# Refining a minibinder against a DUF6527 family protein

The target is a DUF6527 family protein from *Stenotrophomonas*.

Target sequence: MRILDSILNAFRRATSYIRGDLKVISMQGDQLPERFRNRHAVLMVDHGEQWSLGLNCPCGCGEVIELLLVEEVDQNWSLHIDQIGRPTLKPSIWKSTGCRSHFWVTNGQIKWCA

Starting binder sequence: SEEEAKIYFKEKIEEVLKNVKTGEEFEKEIEKLIKNVKSEKDKEIMLDVYYRFYKLIWKNGIKPPGFQ

In silico complex, binder last:
Amino acid sequence: MRILDSILNAFRRATSYIRGDLKVISMQGDQLPERFRNRHAVLMVDHGEQWSLGLNCPCGCGEVIELLLVEEVDQNWSLHIDQIGRPTLKPSIWKSTGCRSHFWVTNGQIKWCA
Amino acid sequence: SEEEAKIYFKEKIEEVLKNVKTGEEFEKEIEKLIKNVKSEKDKEIMLDVYYRFYKLIWKNGIKPPGFQ
Repeated sequence: MRILDSILNAFRRATSYIRGDLKVISMQGDQLPERFRNRHAVLMVDHGEQWSLGLNCPCGCGEVIELLLVEEVDQNWSLHIDQIGRPTLKPSIWKSTGCRSHFWVTNGQIKWCA
Repeated sequence: SEEEAKIYFKEKIEEVLKNVKTGEEFEKEIEKLIKNVKSEKDKEIMLDVYYRFYKLIWKNGIKPPGFQ
């Protein structure tokens, strides 16, 4: 890696931090911790396989969202983690109960749907 | 071991999930598989794995990704 590329990534991390982008934090197991920081997306890795991604609902309702990542199951979400640790999720997240929030997670940022 | 059994049932249940569209279909297929499991401990492990998938797919308060 070129030294210039390392410097650019440091600037990207600092900007991302100030903006409040989501950051992926990996943990072992298949159960989310009871509480975790709003800025974190908790990636549960179970026996070397991505199991789920946990988020605090960005609307502020206090609910935890857990999304299945298992590749073999059609009803999953895909997760991409960029060079500075920000998640992109596909497809969107659409709550069927509670606050009924509908949003995309792109490069750690919440993009609200109408 | 218990850990090995969890991995085995996770793989078997993942294969079932490739071929079912509803929670009812999933339940029926698991009922067929569990009849062939001889150990009561292994049955408990299999059902644990089944419930974790069931909750995340059909009972998590999120519209399934295939319906968006």

All structures and effects on binding described here are computed predictions, not measurements.

## 1. E3Y, E14K, K63L and P64N

With E3Y, E14K, K63L and P64N, predicted affinity rises, and all four swaps are kept. In binder helix 1, E14 lies close to the like-charged target E49 and E72, whereas K14 forms salt bridges with them. In the binder's tail loop, N64 adds a hydrogen bond to the backbone of target N76 and rests against W77 and P91. Either change could explain the gain, but neither is tested alone.

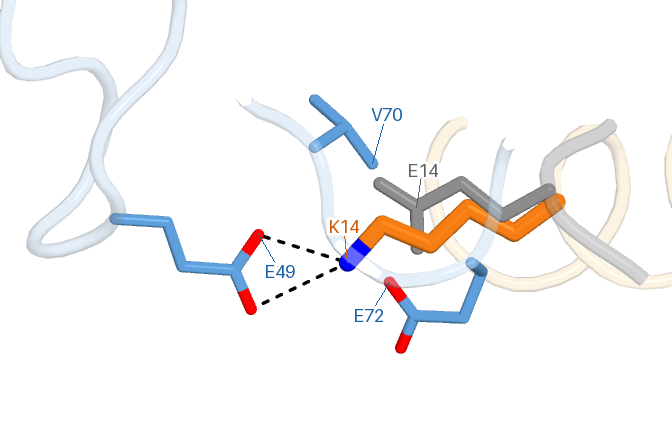
E14K with target E49, V70 and E72, showing the old side chain in gray, the new in orange and the target's residues in blue. Dashes in these pictures mark polar contacts in a single prediction; the text follows the consensus of the predictions, so the two can differ.

## 2. L56F and I57L

The variant carrying L56F and I57L in helix 3 ranks lower and is dropped. Binder F56 meets target W51, E66 and L68, as leucine does, while position 57 trades target L68 for Q75. Binder K6 also loses its salt bridge to target D46. Both swaps stay hydrophobic, so shape probably matters here.

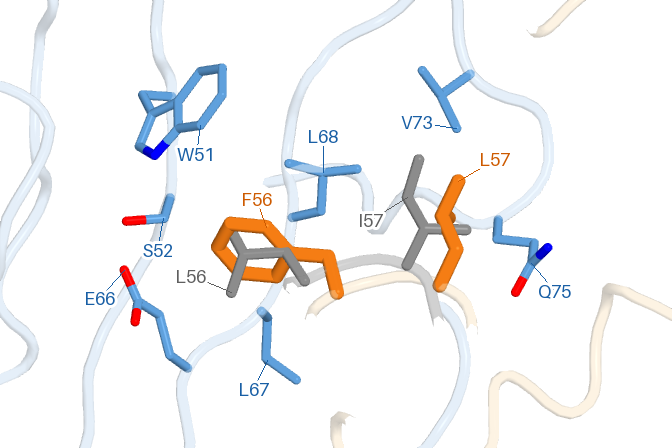
L56F and I57L with target W51, E66, L68, V73 and Q75.

## 3. K18E, G61N and L63T

K18E, G61N and L63T leave computed binding about the same and are not kept. Binder positions 61 and 63 retain their backbone hydrogen bonds to target S96 and W94, which may explain their tolerance of new side chains. Binder E18 only grazes target E72.

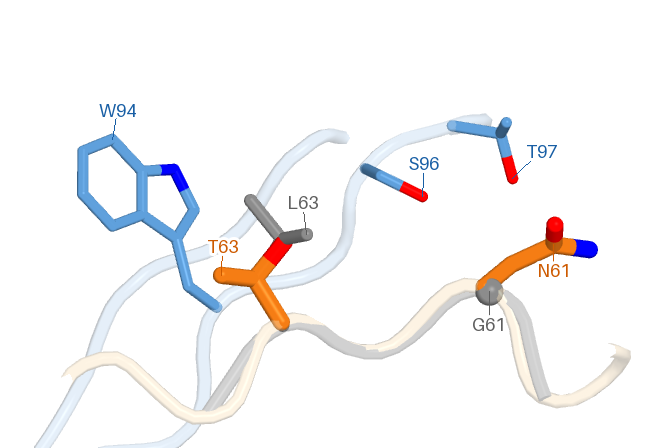
L63T and G61N with target W94, S96 and T97.

## 4. R52Q, L56Y and I57Q

Predicted affinity falls sharply with R52Q, L56Y and I57Q. No reliable complex is modelled, so the new contacts are unknown. The swaps remove a charge paired with target D30 and put polar groups where the binder covers target L68, a plausible cost.

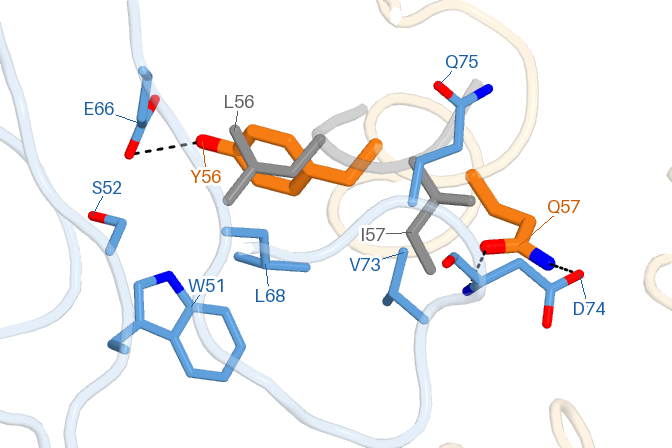
L56Y and I57Q with target W51, E66, L68 and V73.

## 5. K10A, R52Q, L56Y and F67Q

Combining K10A, R52Q, L56Y and F67Q is expected to give a much weaker binder. Its placement is uncertain, but alanine cannot replace binder K10's salt bridges to target D46 and E49. The tail also loses the ring that lies against target D74 and Q75.

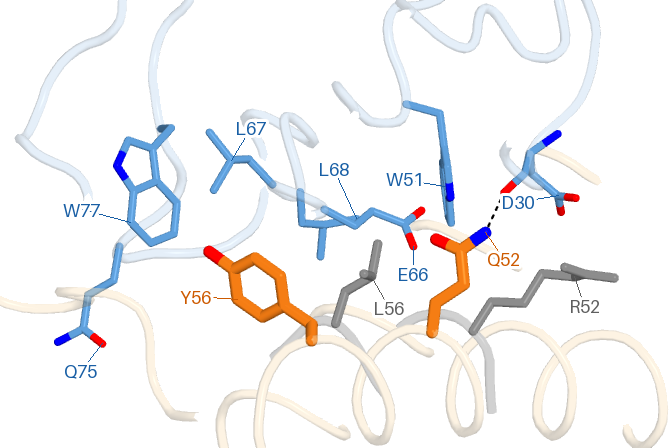
L56Y and R52Q with target D30, W51, E66 and L68.

## 6. K6E, E11P, I57Y and L63F

Computed binding goes down with K6E, E11P, I57Y and L63F. Binder Y57 gains hydrogen bonds to the backbone of target D74 and Q75, but reversing the charge at position 6 removes salt bridges to target D30 and D46. Binder Y3 and I7 also leave target H47, perhaps because proline distorts helix 1.

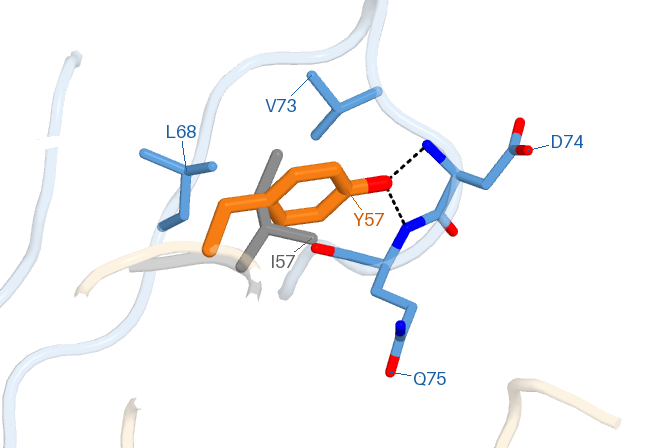
I57Y with target L68, V73, D74 and Q75.

## 7. K6Q, K10P, K14T and F67E

K6Q, K10P, K14T and F67E are predicted to weaken binding greatly, leaving variant 1 the best design so far. The complex cannot be modelled with confidence. Likely causes include a proline within helix 1 and the loss of the lysines facing acidic target D30, D46, E49 and E72.

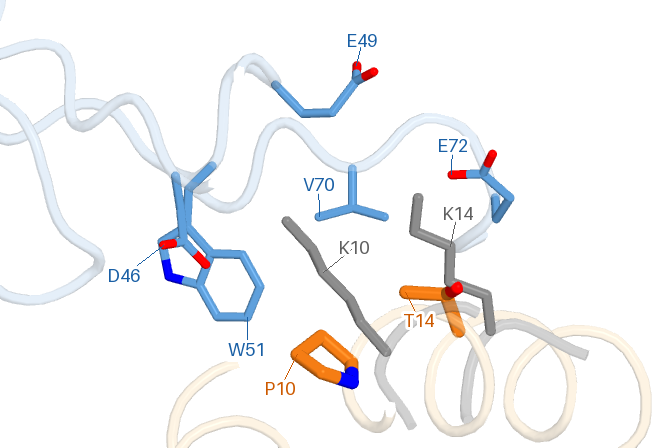
K14T and K10P with target D46, E49, W51 and E72.

## 8. R52A

R52A alone is predicted to strengthen binding and is carried forward. The helix 3 arginine touches target Q31 and W51 and forms a salt bridge with D30; alanine touches only W51. Binder D48, however, no longer sits close to target D30. Relief of that repulsion may outweigh the lost salt bridge.

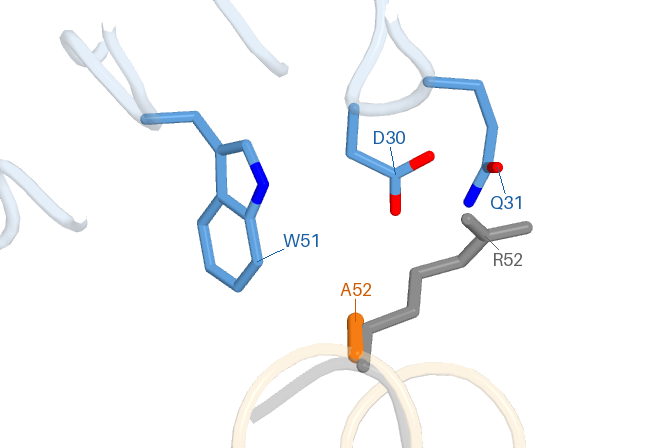
R52A with target D30, Q31 and W51.

## 9. A52W and P65E

With A52W and P65E, the variant ranks far lower. Binder W52 extends its contact from target W51 to L68. In the tail, P65 lies against target P91, S92 and W94, whereas E65 retains only S92, with a hydrogen bond. Lost nonpolar contact may be the cost, though added bulk at 52 could contribute.

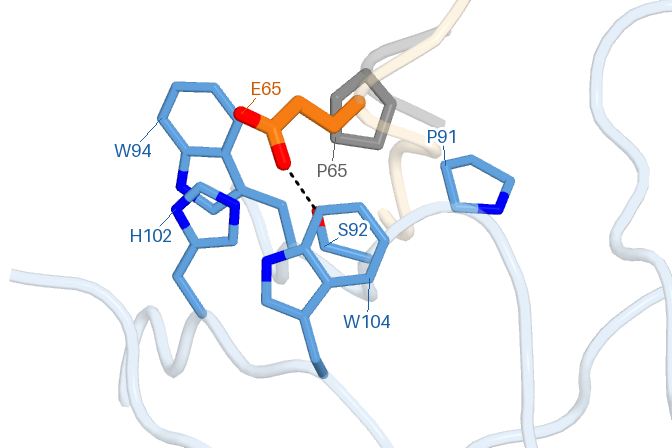
P65E with target P91, S92 and W94.

## 10. Y3E, K55H, L63I and N64E

Computed binding drops steeply with Y3E, K55H, L63I and N64E. The tail slips by one residue: the backbone bond to target W94 passes from binder position 63 to 64, and that to target S96 from 61 to 62. Binder I62 loses target I65 and W77, suggesting that backbone pairing needs the accompanying hydrophobic fit.

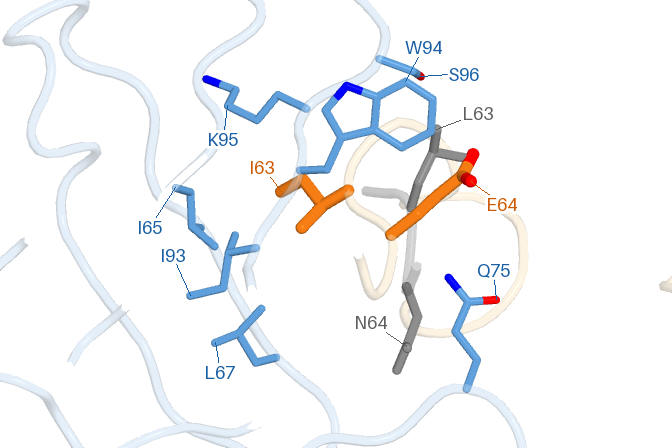
L63I and N64E with target I65, W94 and S96, with the old binder laid onto the new pose.

## 11. F53I and P65E

The F53I and P65E variant is expected to be a far weaker binder. It has no dependable placement to inspect. Isoleucine may not fill the space that binder F53 occupies against target W51, L68, V70 and V73. P65E again accompanies a large loss, but is not isolated.

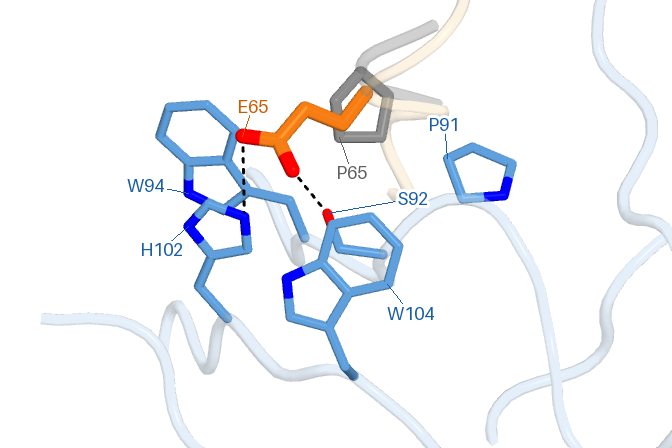
P65E with target P91, S92, W94, H102 and W104.

## 12. K55R

K55R leaves predicted affinity essentially unchanged, so variant 8 remains the best design so far. The helix 3 lysine has no lasting target contact, while arginine reaches target E66. The cost of stripping water from the charges may offset this new salt bridge.

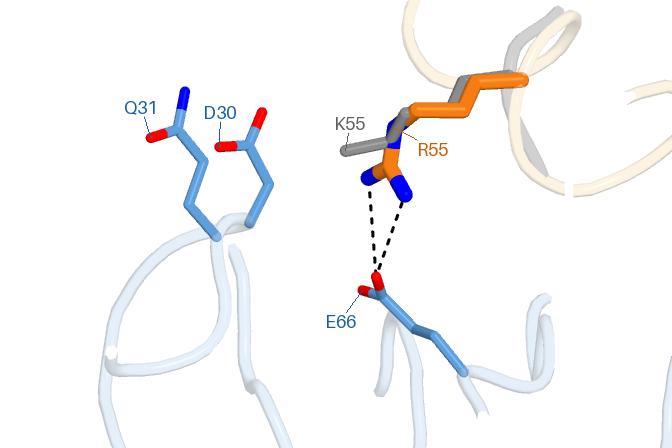
K55R with target D30, Q31 and E66.

## 13. Y3N, L17Y, K55Y and L56R

Y3N, L17Y, K55Y and L56R send computed binding far down. The binding geometry is unresolved. One suspect is R56, which brings a charge to the position that covers hydrophobic target W51 and L68.

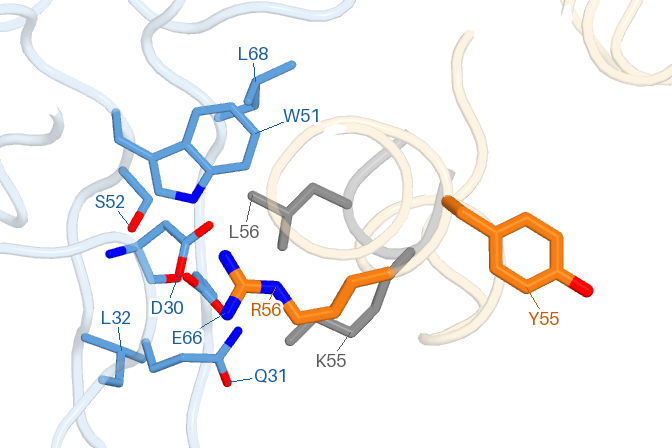
L56R and K55Y with target W51, E66 and L68, with the variant laid onto the earlier design's pose.

## 14. N60Q and G66N

The variant with N60Q and G66N ranks higher and becomes the best design so far. At the end of helix 3, the longer Q60 keeps the hydrogen bond to the backbone of target E66 and also packs against that residue. Binder N66 settles against target P91, which glycine scarcely reaches, and binder K55 gains a salt bridge to target E66. A closer fit may explain the joint gain.

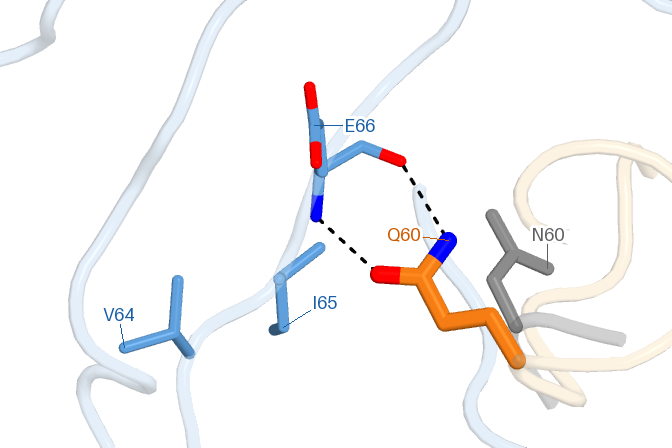
N60Q with target V64, I65 and E66.

## 15. Y3E

Predicted affinity holds steady with Y3E, and tyrosine is retained. Its ring lies against target H47, which glutamate only brushes. That contact appears to add little, suggesting that the gain in variant 1 comes mainly from its other swaps.

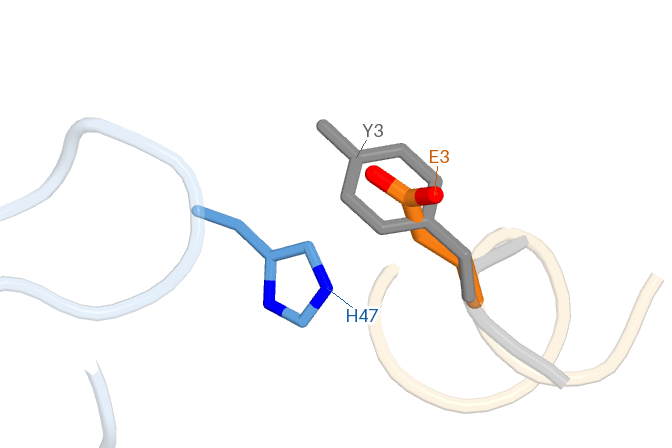
Y3E with target H47.

## 16. Y3L, I57W and I62F

Y3L, I57W and I62F are predicted to weaken binding severely. The binder shifts: W57 makes only glancing contacts, F62 loses isoleucine's packing against target I65, W77 and K95, and binder F53 leaves target L68 and V73. The new aromatic side chains may be too large for the original fit.

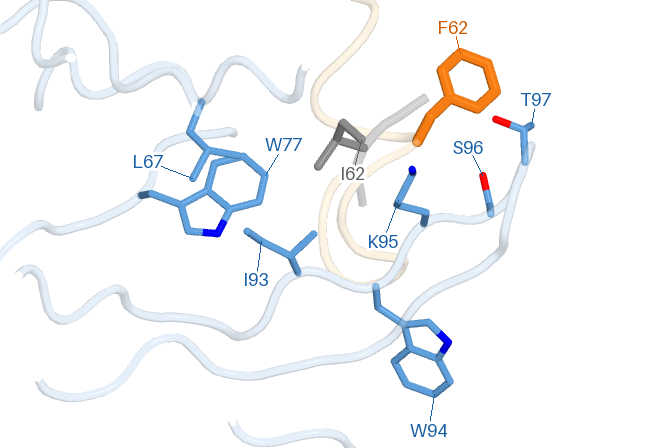
I62F with target W77, I93, K95 and S96.

## 17. K10R, K55R and K59G

Computed binding goes up with K10R, K55R and K59G, and all three are kept. Binder R10 preserves the salt bridges to target D46 and E49 and adds D30, plausibly because its broad guanidinium group spans more carboxylates. Binder R55 pairs with target E66 as lysine does, and position 59 has no stable contact before or after. R10 is thus a likely but unproven source of the gain, which comes despite binder F53 losing target V70 and V73.

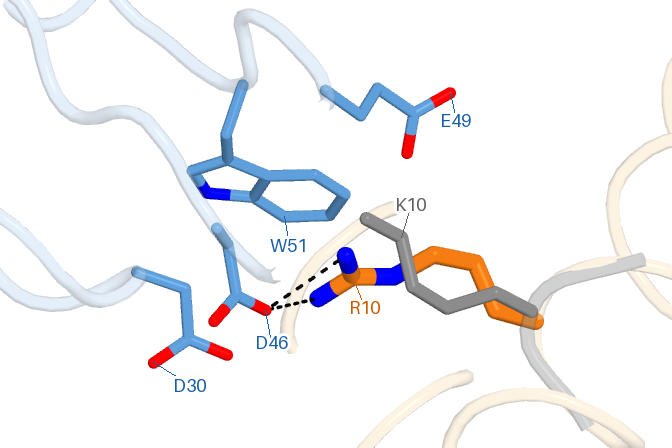
K10R with target D30, D46, E49 and W51.

## 18. F53E and F67N

Predicted affinity falls a long way with F53E and F67N. Binder E53 keeps target W51 but loses L68, and its charge probably suits this nonpolar surface poorly. Binder N67 adds a hydrogen bond to the backbone of target D74, apparently too little to compensate.

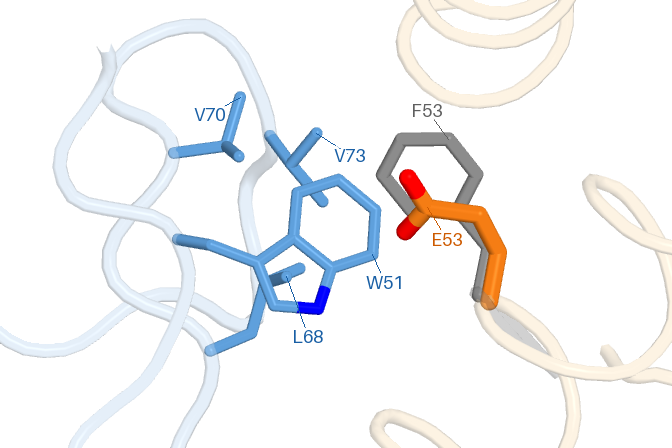
F53E with target W51, L68, V70 and V73.

## The final design

Variant 17 is the best overall, combining E3Y, K10R, E14K, R52A, K55R, K59G, N60Q, K63L, P64N and G66N. Its interface is confidently modelled, and it is expected to be a much stronger binder than the starting design.

Final binder sequence: SEYEAKIYFREKIKEVLKNVKTGEEFEKEIEKLIKNVKSEKDKEIMLDVYYAFYRLIWGQGILNPNFQ

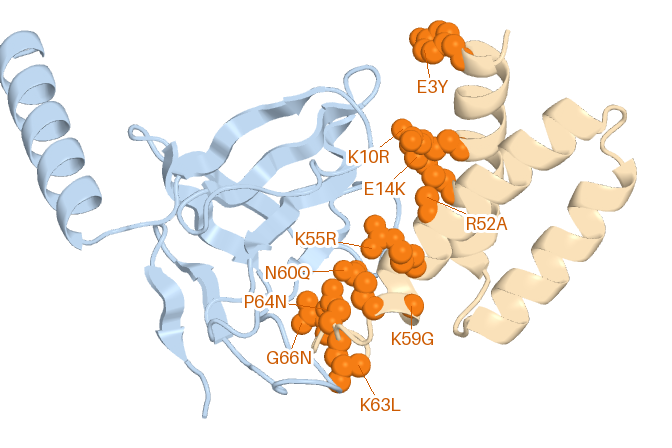
The final complex, with the target in pale blue, the binder in pale orange and side chains that differ from the start as orange spheres.

## What this target wants from a binder

Along helix 1, the predictions favor positive side chains at binder positions 6, 10 and 14, facing target D30, D46, E49 and E72. On helix 3, they favor hydrophobic F53, L56 and I57 over target W51 and L68, a small alanine at 52, and Q60 beside target E66.

In the tail, they favor backbone pairing of binder positions 61 and 63 with target S96 and W94. Binder I62 fits against target I65 and W77, binder N64 bonds to the target backbone, and binder P65 and N66 cover target P91.

Most swaps come in groups, so individual preferences remain inferences. Still, the predictions argue against prolines or lost positive charges in helix 1, polar or bulkier replacements at 53, 56 and 57, an aromatic ring at 62, and glutamate at 64 or 65.